# Tuning a minibinder against a SleB domain protein

The target is a cell wall hydrolase SleB domain-containing protein.

Target sequence: MLRKLVRPASGPSRSPFRVALALPFLVLSVQMGQAKTTTIPDEEKKCLATAIYFEARGEPKSGQAAVAQVILNRVEAQAYPDTICEVVYQNREKRNACQFSFACDGKPDVPRDTRAWTRAKEVGSNVLDGRDLIAGIKSATHYHADYVSPYWAPKMRRLSKVGRHIFYQA

Starting minibinder: QDDRDDRSARRKFRLIIAMMRSAIRNGLDPDQLRRLRAYFEGRARRFKYSPEEKEEFLAALRALQ

Predicted structure:
């Protein structure tokens, strides 16, 4: 009967003198990894994809990219928060004041349509890589569906229609 | 508050630089990169931050290769 028993616990759990043995190689490896981490955080990519999914999953790819561009344009605008996640969830703590209705509907923001979720992630990633940008909405910070007439639309500069959405500069 | 606005500008610039670095890493061709750079340069005009902050951003954008 071949039996490989669990080995005894090895090594002491603590030693004050081992703290002084911080190896230079481990620190250097971490520093090189940090130099390669000048990328967009995964949480930011997830927030962008979530907004695309709930706001535009029924739109063509260009319409999804256009919604993503509006979010990025807001992040760059002085009047808006500094991160994608903050823009997507802006005014969440105010009842019915969210910029995106899904952020305040009291439901978990779980993308149940796996195919649409995968597409939203791809579109978001492409836009973050500078792909599929829509030139006509370069300055857009607002949009609405073509079957509604928001009170603010006459006060803003109309830019372009992409899919079923009309895009505006404030 | 000027100091708060300065920190906000630097965070926004860092996101744009990260997007440009991602585009370069993922192999956009020279024409695509030129258009993307012009896109972000055009948007820098909309910043109400100091001339020094804008120049720091534009210099960082030009230094990306």
């Amino acid at each position: 009967m071949l039996r490989k028993l669990v080995r005894p616990a090895s090594g002491p759990s603590r030693s004050p003198f081992r703290v002084a043995l911080a190896l230079p190689f481990l620190v250097l490896s971490v520093q090189m990894g940090q130099a390669k981490t000048t990328t967009i955080p995964d949480e930011e990519k997830k927030c962008l994809a979530t907004a695309i999914y709930f706001e535009a999953r029924g739109e063509p790819k260009s319409g999804q990219a256009a919604v993503a561009q509006v979010i990025l344009n807001r992040v760059e605008a002085q009047a808006y928060p500094d991160t994608i996640c903050e823009v997507v969830y802006q005014n969440r703590e105010k009842r019915n004041a969210c910029q995106f209705s899904f952020a305040c509907d009291g439901k978990p923001d779980v993308p149940r349509d796996t195919r649409a979720w995968t597409r939203a992630k791809e579109v978001g990633s492409n836009v973050l890589d500078g792909r599929d940008l829509i030139a006509g909405i370069k300055s857009a910070t607002h949009y609405h569906a073509d079957y509604v007439s928001p009170y603010w639309a006459p006060k803003m500069r109309r830019l372009s229609k992409v899919g079923r959405h009309i895009f505006y500069q404030a | 508050q000027d100091d708060r606005d300065d920190r906000s500008a630097r965070r926004k610039f860092r996101l744009i630089i990260a997007m440009m670095r991602s585009a370069i890493r993922n192999g956009l061709d020279p024409d695509q990169l030129r258009r993307l750079r012009a896109y972000f340069e055009g948007r820098a005009r909309r910043f109400k931050y100091s001339p020094e902050e804008k120049e720091e951003f534009l210099a960082a954008l030009r230094a990306l290769q």

All structures and binding outcomes here are computed predictions, not measurements.

## Helix 2 and the face of helix 1

The first mutant is R43K+A60E, in binder helices 2 and 3. The starting design has no reliable placement on the target, so neither old residue has contacts to describe. The mutant is predicted to associate far more readily, and both changes carry forward. Binder K43 forms a salt bridge with target E76 and hydrogen bonds to target N73 and the K138 backbone, while binder E60 makes no lasting contact. Lysine plausibly fits this polar patch better than arginine, though the changes are not tested separately.

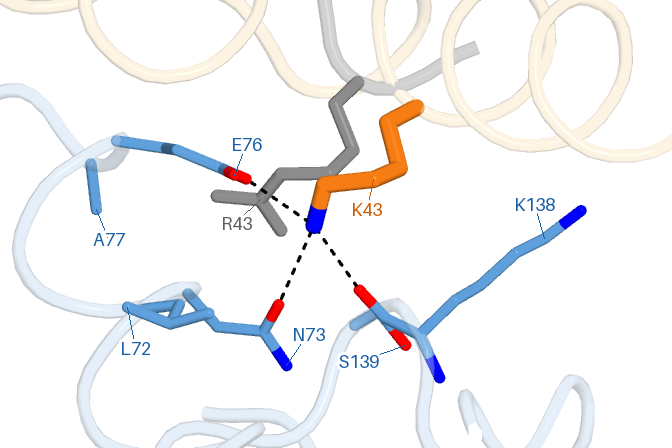
R43K near target N73, E76 and K138, with the old side chain gray, the new one orange and target residues blue. Dashes in these pictures mark polar contacts in a single prediction; the text goes by what most predictions agree on, which may be fewer bonds.

A23Q+K48L changes a helix 1 alanine that grazes target D129 and a loop lysine that grazes target Q78. The pair is a large predicted loss for binding against the best design so far. No convincing bound arrangement remains. Glutamine may need more room than the alanine site offers, but such light contacts do not explain the size of the drop.

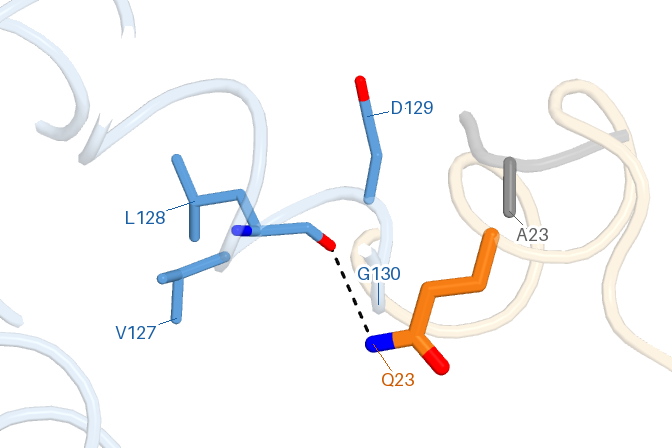
A23Q beside target V127, L128, D129 and G130.

K12Y+R21T lies within helix 1. Binder K12 hydrogen bonds to the backbone of target V75, A77, Y80 and P81 and pairs with target D82, whereas binder R21 only brushes target T38. The combination is modelled as strongly unfavorable, with no dependable pose. Lysine's ammonium group suits the carbonyls exposed where a target helix ends, and tyrosine cannot reproduce that arrangement, making K12Y the likelier cause.

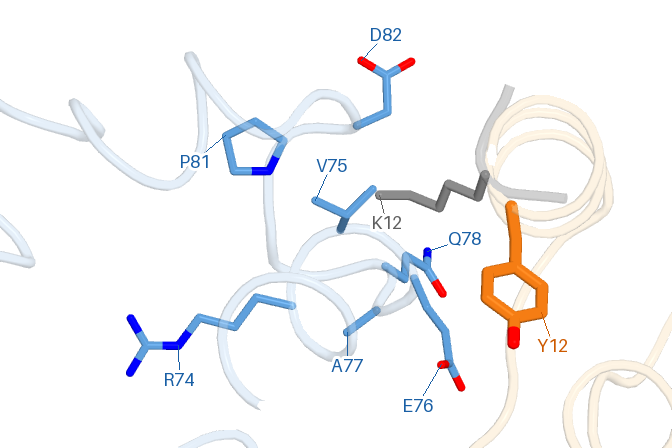
K12Y among target V75, A77, P81 and D82.

M19S+L36Y replaces a helix 1 methionine resting on target L72 and L128, and a helix 2 leucine lying against target G130. In the computational screen, it is predicted to weaken binding greatly. The binder no longer settles in a defined position. Serine may leave the target leucines uncovered, tyrosine may put a hydroxyl somewhere awkward, or both.

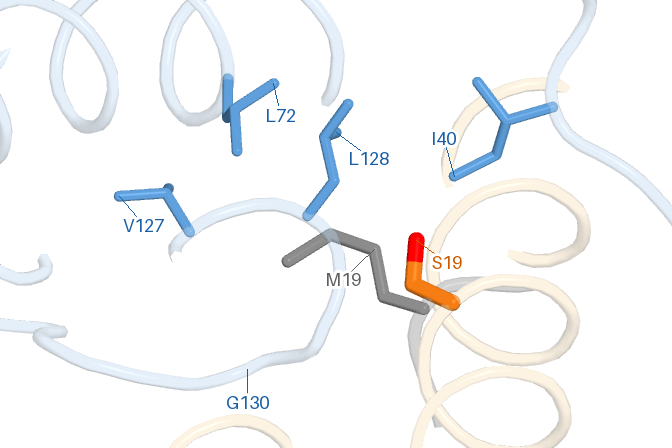
M19S laid onto the earlier design's pose, near target I40, L72 and L128.

## Around the end of helix 2

In R46I+K48E, the old helix 2 arginine leans on target S139, and the loop lysine just reaches target Q78. Predicted affinity probably stays level with the best design so far, and neither change is kept. Binder I46 contacts target K138 and S139, and binder E48 remains marginal. Binder F47 gains contact with target N73 and A77, but binder K43 loses its bond to the target K138 backbone, so the effects may cancel.

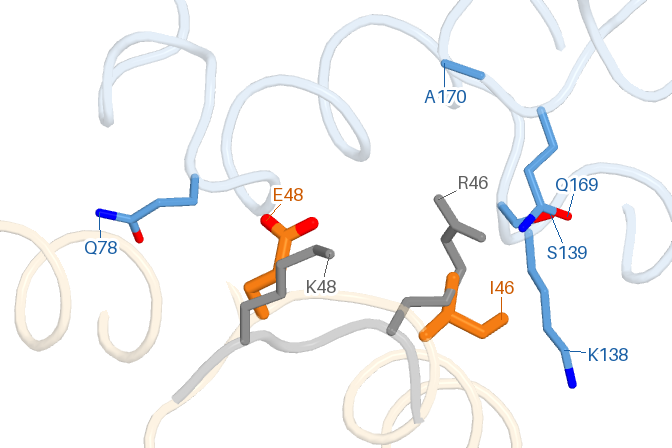
R46I+K48E with target Q78, K138 and S139.

L15A+Y39F+R46L+K48R revisits those positions and adds two more. Binder L15, in helix 1, sits against target I40 and V75. Binder Y39, in helix 2, hydrogen bonds to target Q69 and covers target L133 and K138. This mutant is expected to associate far less readily than the best design so far. Its placement becomes uncertain. Lost hydrophobic bulk at binder position 15 is a reasonable suspect, but four simultaneous changes prevent a firm assignment.

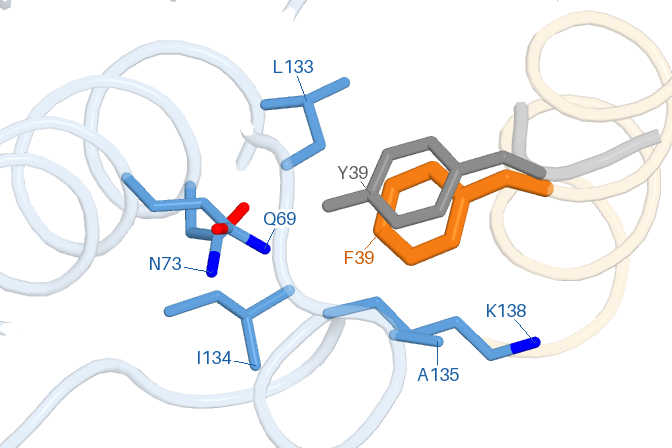
Y39F superimposed on the earlier design's pose, near target Q69, L133 and K138.

## Along helix 1

K12E+I16L alters the binder lysine that pairs with target D82 and an isoleucine, one turn along, that touches target E76. The computed result is a large loss for binding, with no trustworthy pose. Glutamate cannot donate hydrogen bonds to the target's carbonyls and would probably repel its D82. Any separate cost of the leucine is hidden.

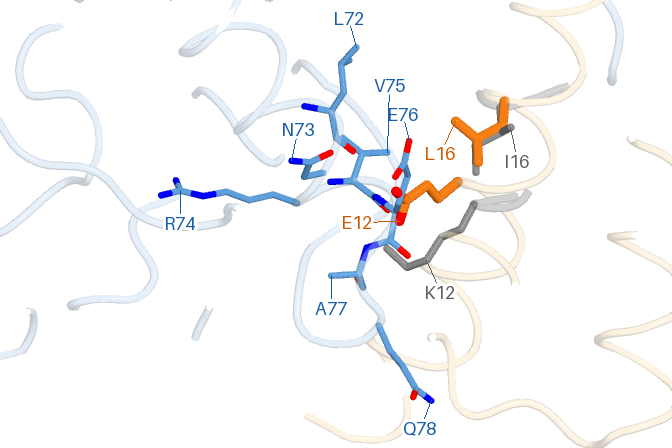
K12E+I16L laid onto the earlier design's pose, beside target V75, E76 and A77.

Next is R14K+N26L. Binder R14 skims target K36 and T37, while binder N26 hydrogen bonds to target D129 and, through its own backbone, to target R131. The pair is predicted to be highly unfavorable. Binder K14 finds no steady partner, and binder L26 merely rests against target D129. Trading a hydrogen bond donor for a hydrocarbon beside a carboxylate probably contributes.

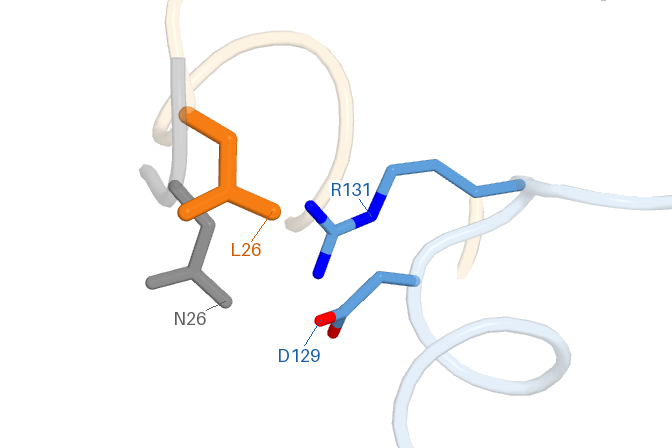
N26L next to target D129 and R131.

N26Y+K43W changes the same asparagine along with the helix 2 lysine that engages target N73, E76 and K138. The screen predicts weaker binding. The pose shifts: binder Y26 bonds to target R131, binder W43 lies across target L72, N73 and E76 while bonding to that asparagine, and binder R11 pairs with target E86. These contacts apparently fail to repay the lost salt bridge to target E76 and hydrogen bond to target D129.

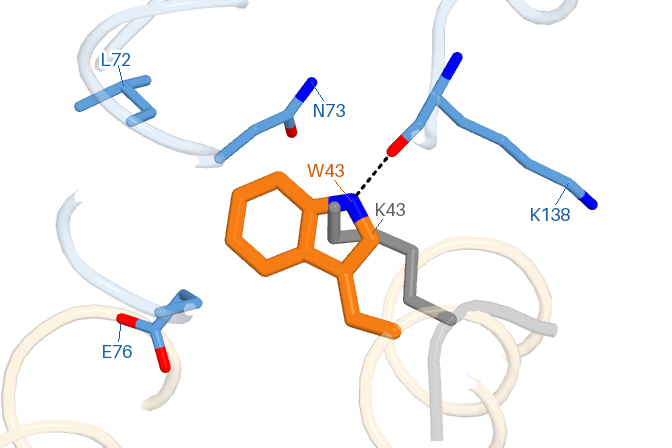
K43W with target L72, N73, E76 and K138.

## The patch around target L72 and L128

Q1M+M19R changes the binder's first residue, which has no stable target contact, and the methionine covering target L72 and L128. Predicted affinity probably rises far above the best design so far, and both changes are kept. Binder M1 still has no steady partner. Binder R19 retains the leucine contacts and adds a salt bridge to target E76 and hydrogen bonds to the backbone of target V127 and L128.

Arginine seems to suit a mixed site, with its aliphatic stem on the leucines and its charged tip among oxygens. Binder L15, A18 and A23 also gain contacts, while binder Y39 and K43 each give up a hydrogen bond. M19R is the likely driver, although it is never tested alone.

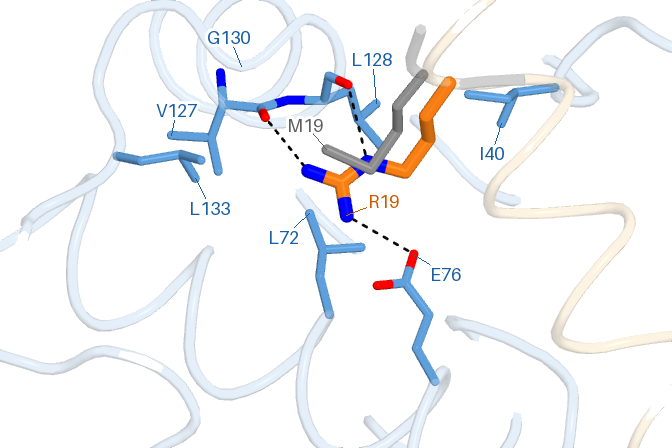
M19R among target L72, E76, V127 and L128.

R11K+L15F+R34E+L36F spans helices 1 and 2. Binder R11 forms a salt bridge with target D82, and binder L15 touches target I40, V75 and E76. Binder R34 has no regular partner, and binder L36 meets target G130. The mutant is predicted to associate more readily, so all four changes carry forward.

Binder F15 keeps the leucine's contacts and also reaches target L72 and I84, while binder F36 spreads over target D129, G130 and L133. Binder K11 touches target D82 without the salt bridge, binder E34 stays unengaged, and binder K12 and Y49 lose contact with target Q78. Fuller coverage of nonpolar surface by the rings plausibly outweighs those losses, but the credit belongs to the set.

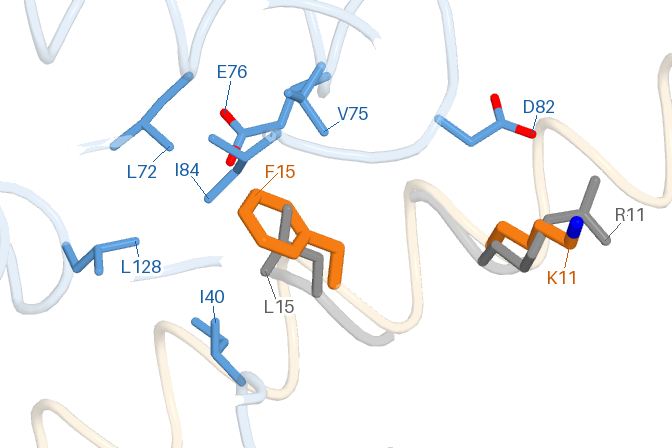
R11K+L15F with target I40, L72, V75, D82 and I84.

In R10K+I16S+A23I+F47I, binder R10 has no persistent contact to give up. Binder I16 touches target E76, binder A23 sits against target D129, and binder F47, in the loop, rests on target E76 and Q78. The set is a large predicted loss, and no clear pose survives. Less cover around target E76 and crowding at target D129 are both possible explanations.

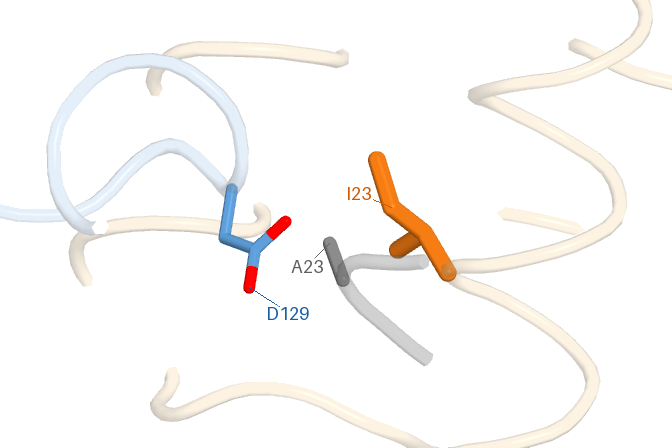
A23I placed on the earlier design's pose, beside target D129.

F15W+L28M changes the binder ring seated among target I40, L72, V75 and I84, plus a loop leucine against target R131. It is computed to be strongly unfavorable. Binder W15 reaches target L128 and hydrogen bonds to target E76 but leaves target L72, and binder M28 makes only glancing contacts. Binder K12, Y39 and F47 lose interactions too, suggesting that the larger ring may disturb how the binder sits.

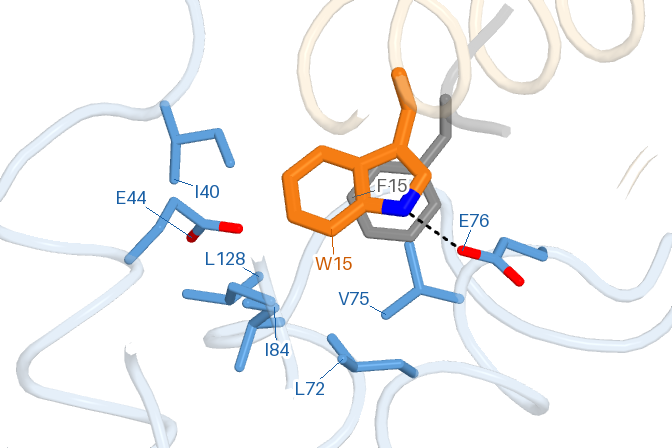
F15W among target I40, L72, E76, I84 and L128.

With I16V+K48S, the old binder isoleucine touches target E76, and the lysine's backbone now hydrogen bonds to target Q78. In the screen, the pair is predicted to weaken binding. Binder V16 still meets target E76, but binder S48 hardly reaches target Q78, and binder F47 loses that contact. A looser loop may be responsible, despite a new contact between binder R21 and target T38.

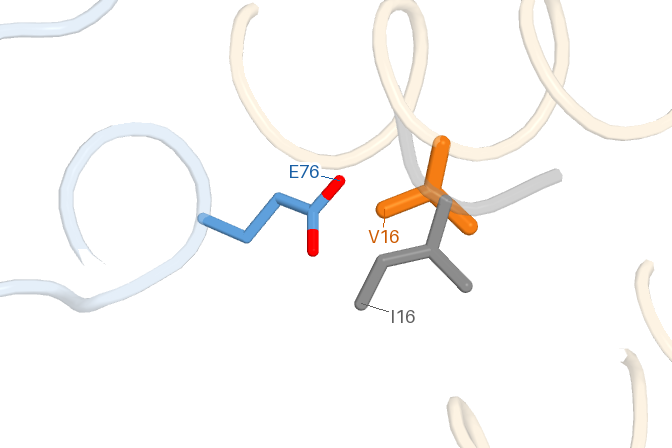
I16V against target E76.

F15V+R19Y+F40A+F47W replaces both binder residues over target L72, together with binder F40 and F47, which flank target E76. Modelled affinity probably sinks far below the best design so far. The binder has no reliable placement. Valine and alanine would remove packing surface, and tyrosine cannot supply arginine's salt bridge, so several causes are plausible.

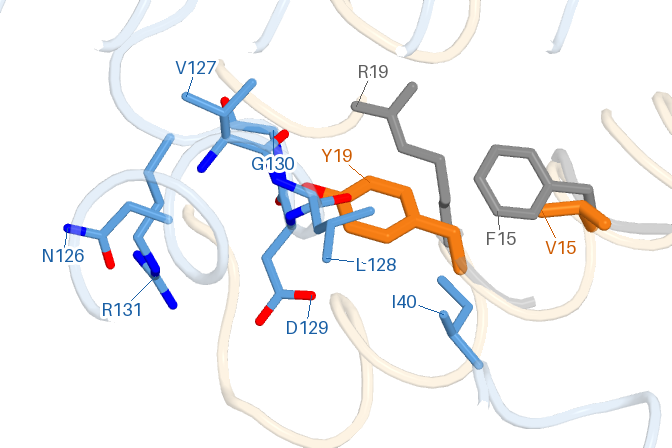
F15V+R19Y laid onto the earlier design's pose, near target I40, V127, L128 and D129.

R19F+N26D swaps the binder arginine linking target E76 to the V127 and L128 backbone, and the asparagine bonded to target D129. The mutant is expected to associate far less readily, and it lacks a credible pose. Phenylalanine could cover the target leucines but offers nothing to the surrounding oxygens, while aspartate would likely repel target D129.

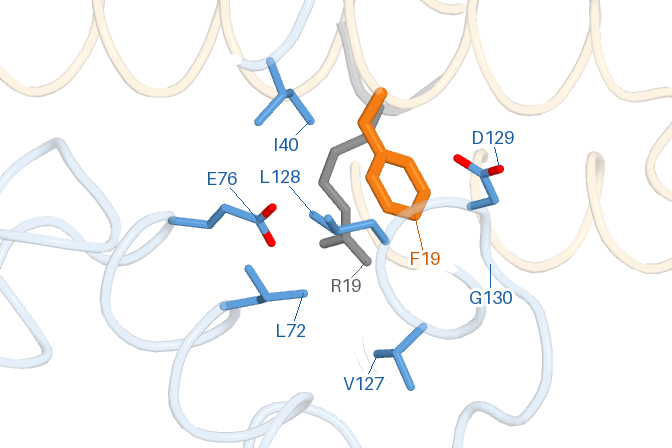
R19F superimposed on the earlier design's pose, near target L72, E76, V127 and L128.

## The polar surroundings

In R14H+F40K, binder R14 starts with a hydrogen bond to target T37, and binder F40, in helix 2, lies against target E76. The pair is predicted to be very unfavorable. Binder H14 holds no steady contact. Binder K40 forms a salt bridge with target E76, but its helix 2 neighbors F36, Y39 and K43 each lose an interaction. Since binder R19 and K43 already pair with that glutamate, another positive charge may be worth less than the ring's packing.

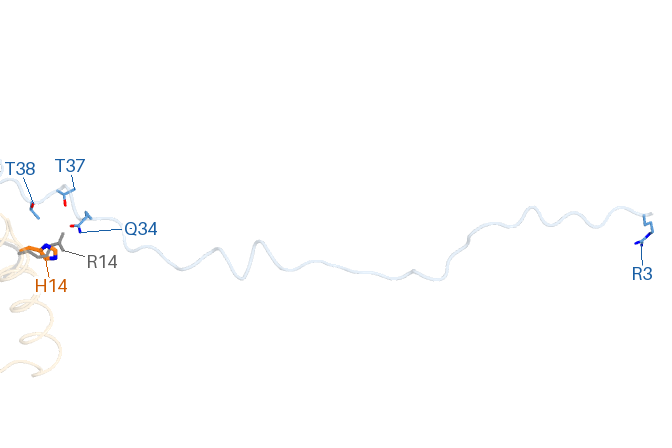
R14H near target Q34, T37 and T38.

K11H+K12A changes adjacent binder lysines. The first touches target D82, and the second pairs with it while bonding to the nearby target backbone. The screen predicts weaker binding. Binder H11 gains a hydrogen bond to the target D82 backbone, but binder A12 only touches target E76. Binder S8 also loses its bond to target D82. Removal of the lysine's network at position 12 is the simplest reading.

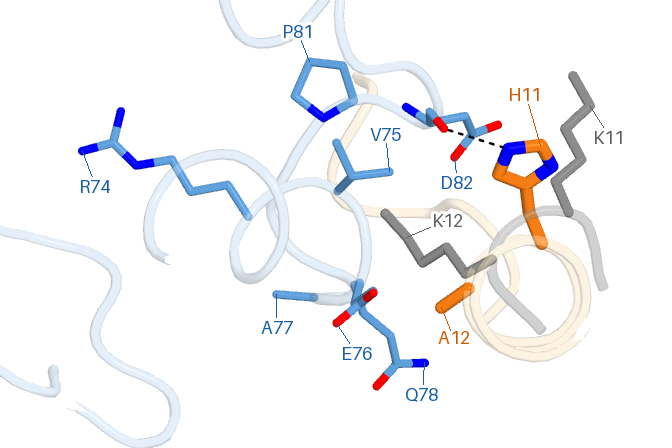
K11H+K12A with target V75, E76, A77, P81 and D82.

Y39A+R46A shortens two helix 2 side chains. Binder Y39 now bonds to target N73 and the K138 backbone and rests on target L133, while binder R46 bonds to target S139. Binding is predicted to stay about the same, and the changes are not adopted. Binder A39 has no lasting contact, and binder A46 just grazes target Q78. Either the old bonds add little over contact with water, or new contacts from binder D5, K12 and R21 compensate.

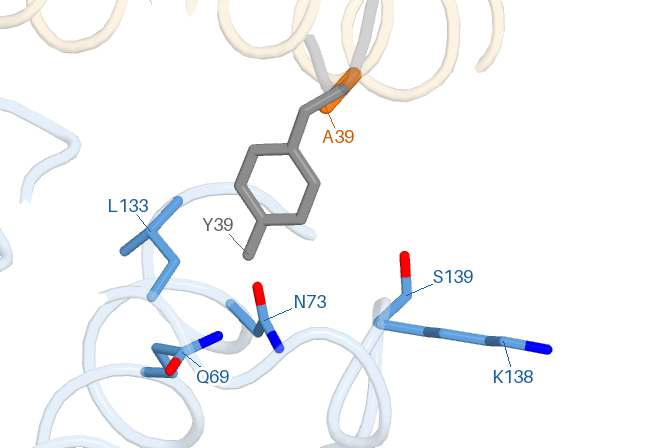
Y39A near target N73, L133 and K138.

## What this target wants from a binder

The best design overall is Q1M+R11K+L15F+M19R+R34E+L36F+R43K+A60E. It is predicted to bind far better than the start, with a confidently modelled interface.

Final sequence: MDDRDDRSARKKFRFIIARMRSAIRNGLDPDQLERFRAYFEGKARRFKYSPEEKEEFLAELRALQ

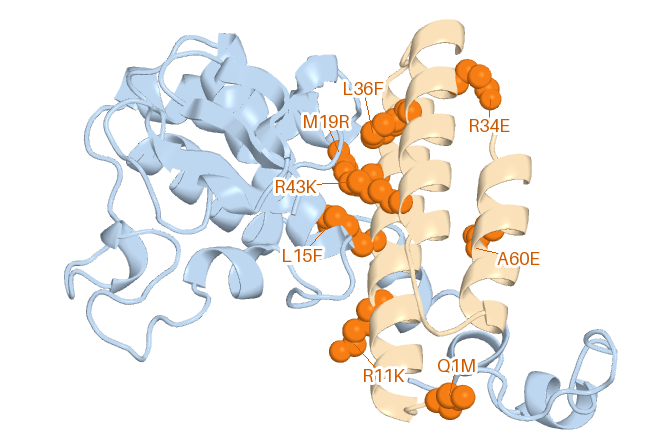
The whole final complex, with the target pale blue, the binder pale orange and side chains that differ from the start as orange spheres.

Every mutant combines changes, so preferences at single positions are inferences. The predictions favor a binder anchored by helix 1. It has lysine at 12 for the target's exposed carbonyls and D82, phenylalanine at 15 for the nonpolar patch of target I40, L72, V75 and I84, and arginine at 19 to cross the target leucines and reach the oxygens around them. Binder I16, a small residue at 23 and asparagine at 26 complete that face.

On helix 2, the predictions favor phenylalanine at binder positions 36 and 40, and lysine at 43 facing target N73 and E76. Binder Y39 and R46 look replaceable despite their hydrogen bonds.

The modelled losses argue against replacing binder K12, shrinking position 15 or enlarging it to tryptophan, and putting serine or an aromatic ring at 19. They also discourage bulk at binder position 23, hydrophobic or acidic replacements at 26, and trading the ring at 40 for another positive charge.